# Side-chain choices in a minibinder for a DUF1840 protein

The binder covers a surface made of one helix face, a neighboring strand and the adjoining loops of its target, a bacterial DUF1840 domain-containing protein. Every structure here is a model, and every verdict on binding is a prediction from the modeled interface, not a measurement.

Target sequence: MYKFKSKVTGDLIMLEPNGRQILNIIGKDESAATQGILLPEHMQAAIVALENAIAQDEAARQARAKQAQDQGETPQRPEGISLRLRATPFIAMLKRCQQADKEIVWGV

Starting binder, 91 residues: SLSKKEKMALIKKEYRKNIKELIKILEEMIKNGDNSDITSRSIIIILLNMASIAVEDEKTVERFKKIAKELAEELNVKKILEFAKMVLKEL

Predicted starting complex, target first:
């Protein structure tokens, strides 16, 4: 489980698969997966990367749903909670920390 | 640029919409008898994260942390729905 900390917001928690995915999207390598820091100057790029990944995930979900419908298949199993819903609180944390010029840390 | 108050208002507006979406998911889970542990845990965590970001009263956030811990120990979709409504009310 990941816990992201900042002086400007409450702590933000992620289950390990979600945290690994989100850290990978924002360009953190495997060495940063257990602990790390995100500086304010890098937060805009992280926000853009997450927004792009969300758009891709939404398009992929829509395409799979359309394909199943076109093939006359029954509704698929739930695909779980969307990346948008899982990432939205972290994006808000990034925006607030960027504005306040405060870093985010995890694993410490 | 937007003020700190205006930015928080936009966050709360987005979170209210997202929590209402989560409520619909929980209601559908109850209707279908879907007790997915992964989905239930994900929803609890998303609700707690939204509260940690957007609920300004620290005592309320600490109470929500205790509720979320109890829900994670005994997953119950109906109780998670109640928690979603509690968080929505605070926004």
């Amino acid at each position: 489980m990941y816990k992201f900390k900042s002086k400007v917001t409450g702590d933000l928690i992620m289950l390990e698969p979600n945290g690994r995915q989100i850290l990978n999207i924002i360009g953190k390598d495997e060495s940063a997966a257990t602990q790390g820091i995100l500086l304010p100057e890098h937060m805009q790029a992280a926000i853009v990367a997450l927004e792009n990944a969300i758009a891709q995930d939404e398009a992929a979900r829509q395409a799979r749903a359309k394909q199943a419908q076109d093939q006359g298949e029954t509704p698929q199993r739930p695909e779980g909670i969307s990346l948008r819903l899982r990432a939205t609180p972290f994006i808000a944390m990034l925006k607030r920390c960027q504005q306040a010029d405060k870093e985010i840390v995890w694993g410490v | 640029s937007l003020s700190k108050k205006e930015k928080m208002a936009l966050i709360k507006k987005e979170y209210r919409k997202n929590i209402k979406e989560l409520i619909k998911i929980l209601e559908e889970m109850i209707k279908n008898g879907d007790n997915s542990d992964i989905t239930s845990r994900s929803i609890i965590i998303i609700l707690l994260n939204m509260a940690s970001i957007a609920v300004e009263d620290e005592k309320t956030v600490e109470r929500f942390k205790k509720i979320a811990k109890e829900l994670a120990e005994e997953l119950n979709v109906k109780k998670i729905l109640e928690f979603a409504k509690m968080v929505l009310k605070e926004l």

The binder's first helix lies along the target helix bearing Arg84, Leu85, Thr88, Ala92 and Arg96. Its second helix reaches from target loop residue Ile81 to the strand at Leu12 and Ile13. Each mutant makes one substitution in the working design, the best binder so far, and is compared with it.

## 1. Isoleucine 46 to arginine

Binder Ile46, in the second helix, rests against target Ile81, Leu85 and Arg86. What does arginine do here?

Prediction: Computed binding goes down sharply, and no reliable pose emerges. A long, positive side chain probably fits poorly between two hydrophobic residues and another arginine.

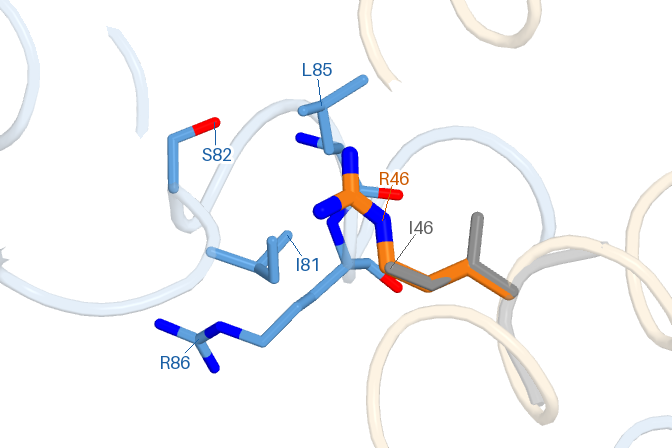
Isoleucine 46 (gray) to arginine (orange), overlaid on the earlier pose, with target Ile81, Leu85 and Arg86 in blue. Only one of the repeated predictions is pictured each time, with dashes for its possible hydrogen bonds; the description keeps to bonds found in a majority of the models.

## 2. Isoleucine 46 to serine

How does serine fare in place of the same isoleucine, beside target Ile81, Leu85 and Arg86?

Prediction: Computed binding goes up, and this mutant becomes the working design. Ser46 hydrogen-bonds to the backbone of target Leu85. Binder Leu22 now reaches target Ile81, and binder Thr39 shifts to bond with the backbone of target Gly80, although binder Met50 and Ser52 lose contacts. The smaller residue may let the binder settle better against the loop.

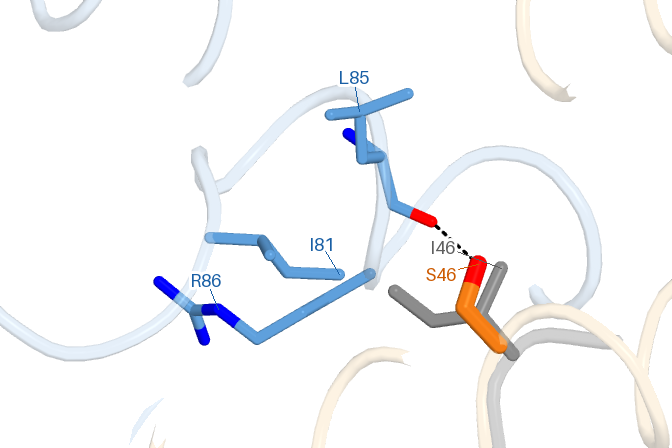
Isoleucine 46 to serine, with target Ile81, Leu85 and Arg86.

## 3. Isoleucine 11 to tyrosine

Binder Ile11, in the first helix, now only grazes target Arg96. What follows from tyrosine?

Prediction: The substitution is expected to reduce affinity. Tyr11 lies against target Ala92 and Arg96, but this added contact does not explain the loss.

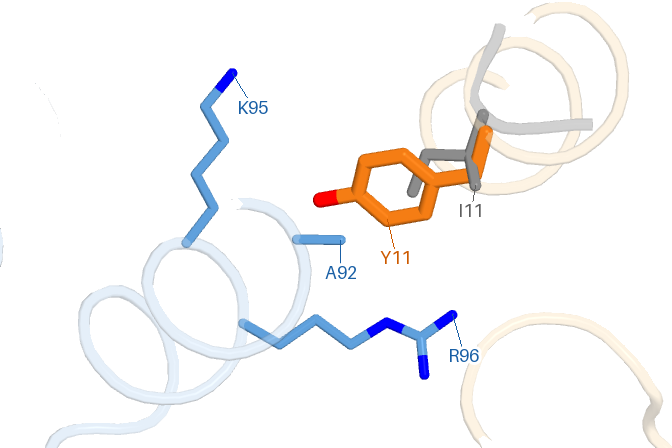
Isoleucine 11 to tyrosine, with target Ala92, Lys95 and Arg96.

## 4. Leucine 48 to lysine

Binder Leu48, in the second helix, brushes target Ile13. How does lysine compare?

Prediction: Computed binding goes far down, with no dependable pose. A charge may be costly beside the hydrophobic strand residue, or leucine may support the binder's own fold.

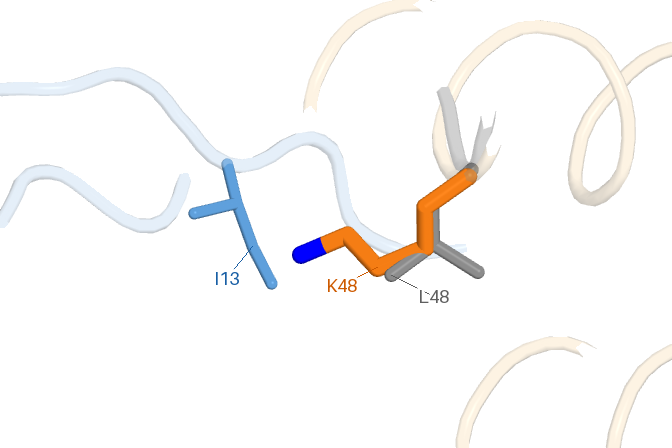
Leucine 48 to lysine, overlaid on the earlier pose, with target Ile13.

## 5. Serine 42 to tyrosine

Binder Ser42, a helical turn from Ser46, sits against target Ile81. What happens with tyrosine?

Prediction: A large drop in affinity is expected, and the binder cannot be placed with confidence. The ring probably needs more room than the target loop leaves.

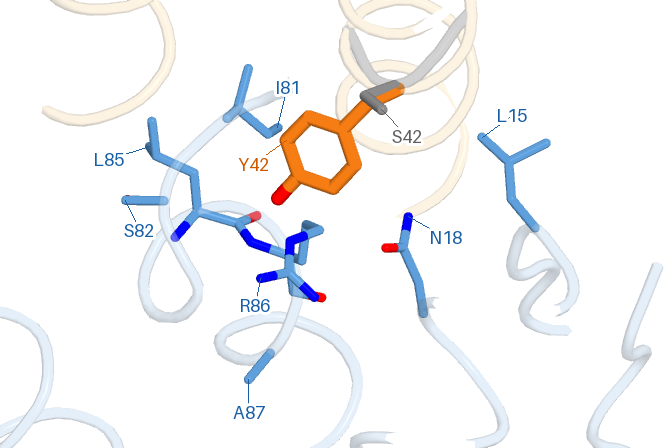
Serine 42 to tyrosine, overlaid on the earlier pose, with target Leu15, Ile81, Leu85 and Arg86.

## 6. Serine 46 to valine

Binder Ser46 hydrogen-bonds to the backbone of target Leu85. What does valine change?

Prediction: Computed binding holds about level, and Ser46 stays. Val46 contacts target Ile81, Leu85 and Arg86, as isoleucine did. Since valine matches serine without a hydroxyl, small size seems to matter more than the hydrogen bond.

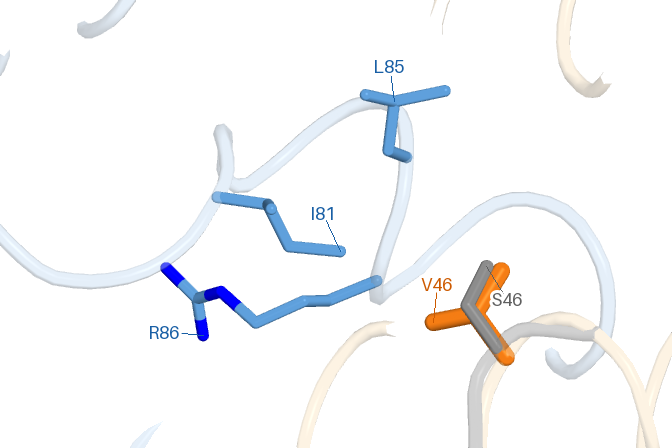
Serine 46 to valine, with target Ile81, Leu85 and Arg86.

## 7. Serine 42 to isoleucine

Binder Ser42 touches the hydrophobic target residue Ile81. How does isoleucine do in its place?

Prediction: Computed binding goes down steeply, leaving no trustworthy pose. Matching a hydrophobic neighbor apparently cannot make up for added bulk.

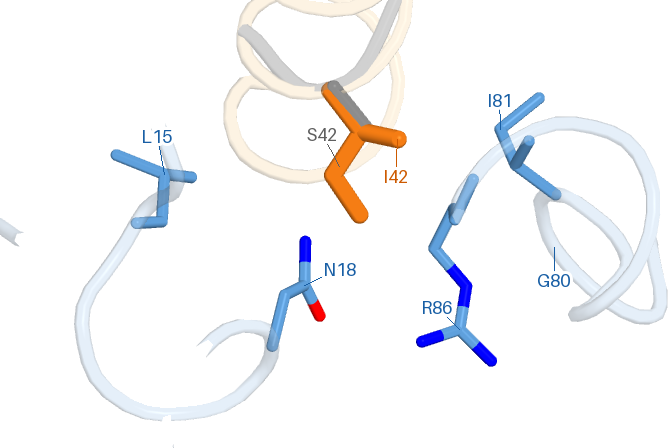
Serine 42 to isoleucine, with target Leu15, Gly80, Ile81 and Arg86.

## 8. Serine 42 to arginine

What if binder Ser42, against target Ile81, becomes a flexible arginine?

Prediction: This is expected to reduce affinity greatly, and the pose is again unresolved. Aromatic, branched and charged replacements all fare badly, which points to limited space as the shared cause.

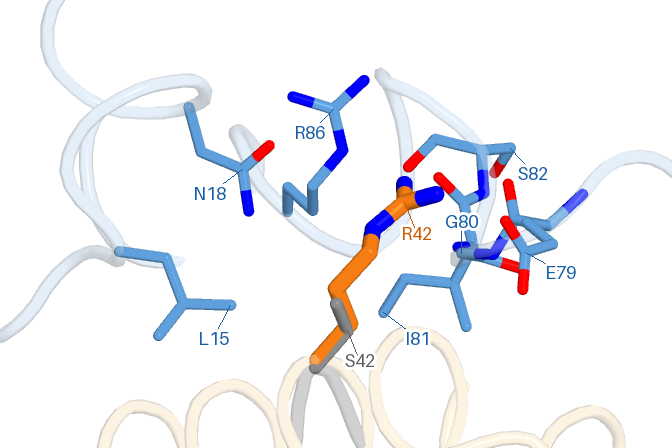
Serine 42 to arginine, overlaid on the earlier pose, with target Leu15, Glu79, Ile81 and Arg86.

## 9. Threonine 39 to arginine

Binder Thr39, in the second helix, touches target Gly80 and hydrogen-bonds to its backbone. What is the effect of arginine?

Prediction: Computed binding goes down by a wide margin. Arg39 bonds to the backbone of target Pro78 and Gly80 but also lies against target Arg77. Repulsion between the positive charges may outweigh those bonds.

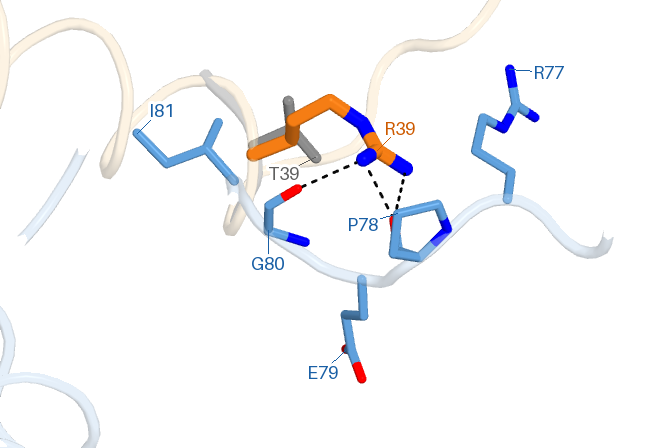
Threonine 39 to arginine, with target Arg77, Pro78 and Gly80.

## 10. Methionine 50 to leucine

Binder Met50, in the second helix, has only glancing contact with target Pro89. How does leucine fare?

Prediction: Computed binding goes down. Leu50 rests on target Pro89, and contacts form elsewhere, including binder Tyr15 with target Ala92. However, binder Asn18 loses its hydrogen bond to target Arg84, which may cost more than the rearrangement gains.

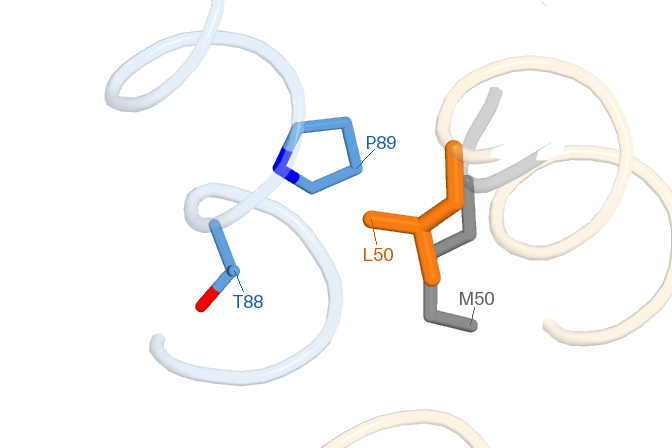
Methionine 50 to leucine, with target Thr88 and Pro89.

## 11. Isoleucine 43 to tyrosine

Binder Ile43, in the second helix, leans on target Ile81. What does tyrosine do?

Prediction: It is expected to reduce affinity. The binder adopts a different pose, with Tyr43 against target Ile13. The ring may not fit where isoleucine met the loop.

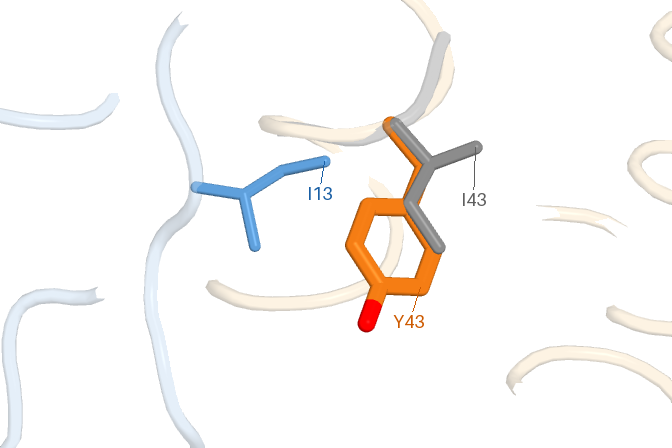
Isoleucine 43 to tyrosine, the earlier binder overlaid on the new pose, with target Ile13.

## 12. Glutamate 28 to tryptophan

Binder Glu28, in the first helix, forms a salt bridge with target Arg77. How does tryptophan compare?

Prediction: Computed binding goes down markedly. Trp28 lies against target Arg77 and Pro78, and binder Arg41 reaches target Leu15. Binder Glu21 loses contact with target Leu85, as does binder Ile53 with target Leu12 and Met93. The missing charge pair and this looser packing probably both contribute.

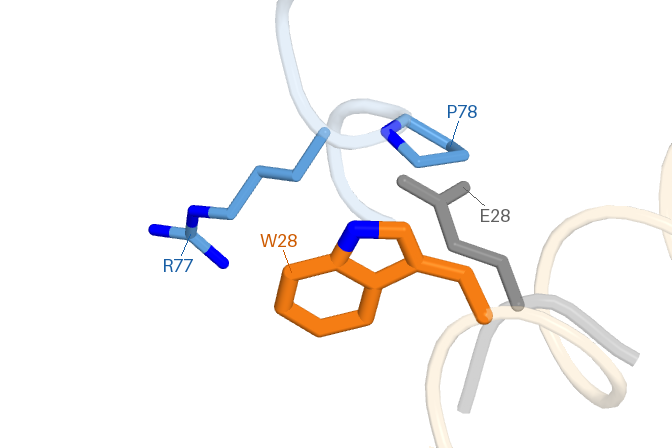
Glutamate 28 to tryptophan, with target Arg77 and Pro78.

## 13. Tyrosine 15 to phenylalanine

Binder Tyr15, in the first helix, rests on target Thr88. What happens with phenylalanine?

Prediction: The substitution is expected to enhance affinity, and it joins Ser46 in the working design. Phe15 covers target Thr88, Pro89 and Ala92. Binder Lys4, Met8 and Ile11 also gain contact with target Gln99, Arg96 and Ala92, respectively. Without its hydroxyl, the ring probably sits better on this largely nonpolar patch and draws the helices together.

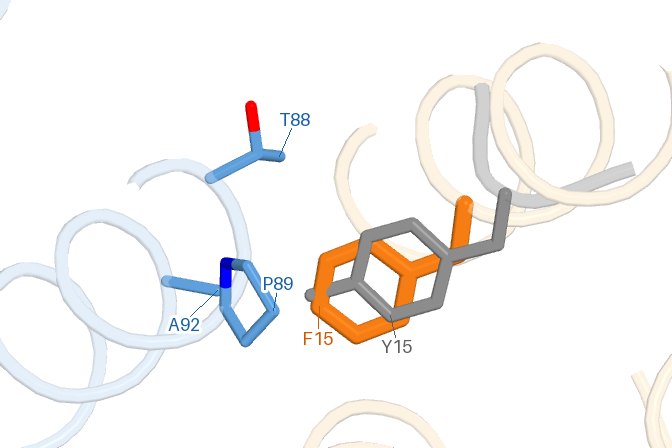
Tyrosine 15 to phenylalanine, with target Thr88, Pro89 and Ala92.

## 14. Serine 52 to valine

Binder Ser52, in the second helix, touches target Gly10 and hydrogen-bonds to the target backbone at Gly10 and Asp11. What follows from valine?

Prediction: Computed binding is essentially unchanged, so Ser52 stays. Val52 still touches target Gly10 but makes neither bond, suggesting that the bonds add little net stability.

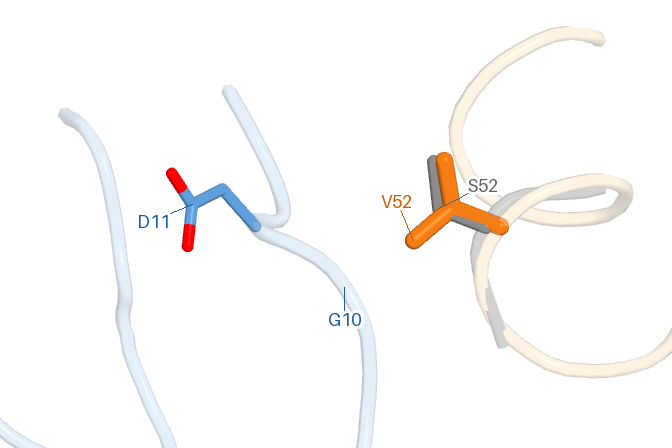
Serine 52 to valine, with target Gly10 and Asp11.

## 15. Isoleucine 11 to valine

Binder Ile11 now lies against target Ala92 and Arg96. How does valine do?

Prediction: Expected affinity is about the same, and Ile11 is retained. Val11 keeps only target Ala92, while binder Lys4, Met8 and Ile53 each lose some packing. These contacts appear dispensable.

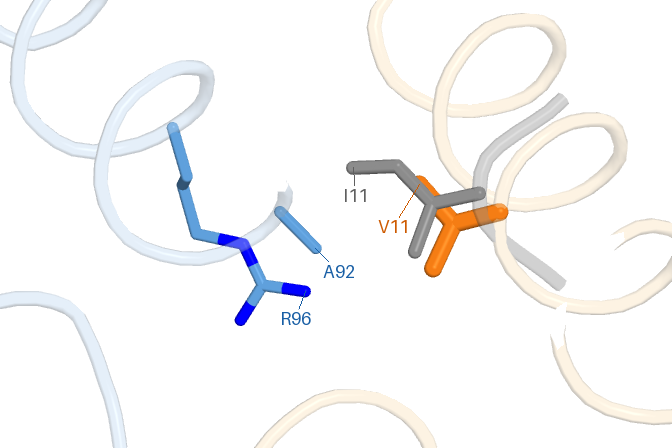
Isoleucine 11 to valine, with target Ala92 and Arg96.

## 16. Lysine 4 to glutamate

Binder Lys4, early in the first helix, contacts target Gln99. What does reversing its charge do?

Prediction: Computed binding stays about even, and Lys4 remains. Glu4 only skims target Gln99. Charge probably matters little beside a neutral partner at the rim.

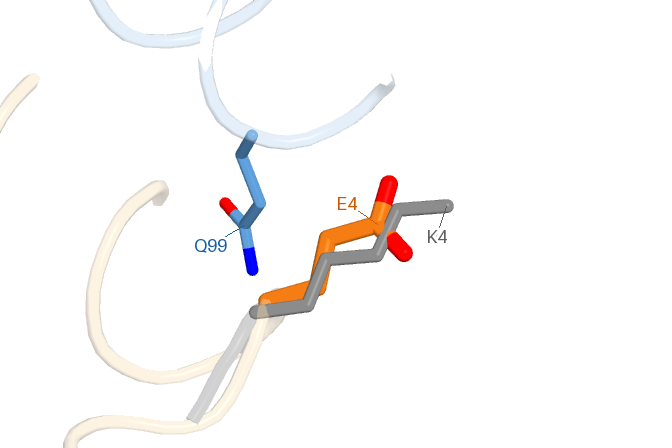
Lysine 4 to glutamate, with target Gln99.

## 17. Leucine 22 to tryptophan

Binder Leu22, in the first helix, nestles against target Ile81 and Leu85. What is the effect of tryptophan?

Prediction: Computed binding goes down heavily. The pose changes, placing Trp22 against target Met1, Ile13 and Leu15. The indole ring is probably too large for the space leucine fills.

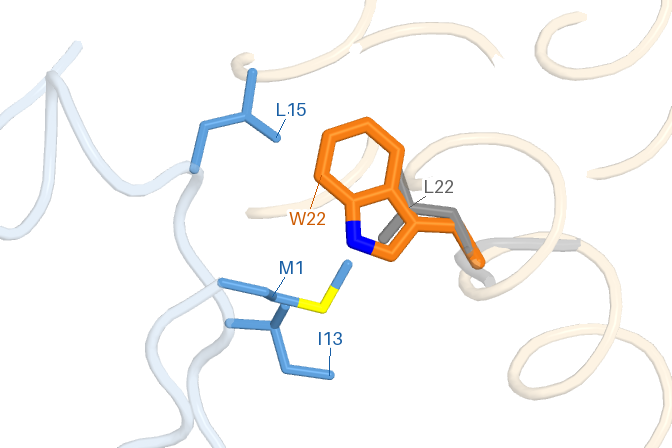
Leucine 22 to tryptophan, the earlier binder overlaid on the new pose, with target Met1, Ile13 and Leu15.

## 18. Serine 3 to threonine

Binder Ser3, in the loop before the first helix, just reaches target Gln99. What does threonine change?

Prediction: No real change in affinity is expected, and Ser3 stays. Thr3 has equally faint contact with target Gln99, so its extra methyl group likely contributes little.

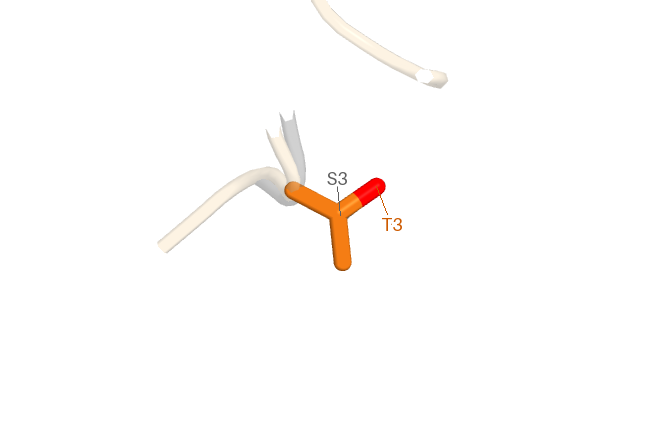
Serine 3 to threonine, with no target residue near enough to draw.

## What this target wants

The best design carries isoleucine 46 to serine and tyrosine 15 to phenylalanine. Its computed binding is far above that of the start, and its interface is modeled with confidence.

Final binder: SLSKKEKMALIKKEFRKNIKELIKILEEMIKNGDNSDITSRSIIISLLNMASIAVEDEKTVERFKKIAKELAEELNVKKILEFAKMVLKEL

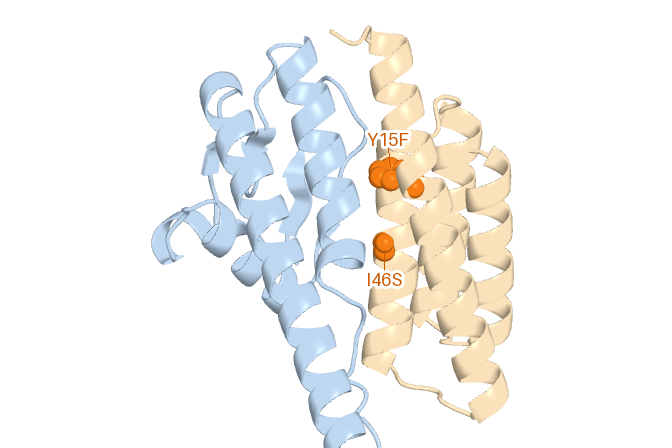
The final complex, with the target pale blue, the binder pale orange, and binder Phe15 and Ser46 as orange spheres.

Along the target helix, the predictions favor a nonpolar ring at binder position 15, over target Thr88, Pro89 and Ala92, with isoleucine or valine at binder position 11 and methionine at 50. The favored design also keeps binder Asn18 and Glu21 as polar partners for target Arg84, and binder Asn49 and Ile53 against the target strand, though none of these was varied.

Around target Ile81 and Leu85, the predictions favor compact binder side chains: serine at 42 and serine or valine at 46, flanked by aliphatic Leu22 and Ile43. Near target Arg77 and Gly80, they favor keeping binder Glu28 and Thr39.

They disfavor extra bulk at binder position 42, large aromatic rings at 11, 22, 28 and 43, and positive charge at 39, 46 and 48. Binder positions 3, 4 and 52 tolerate the substitutions tried, with little effect on predicted affinity.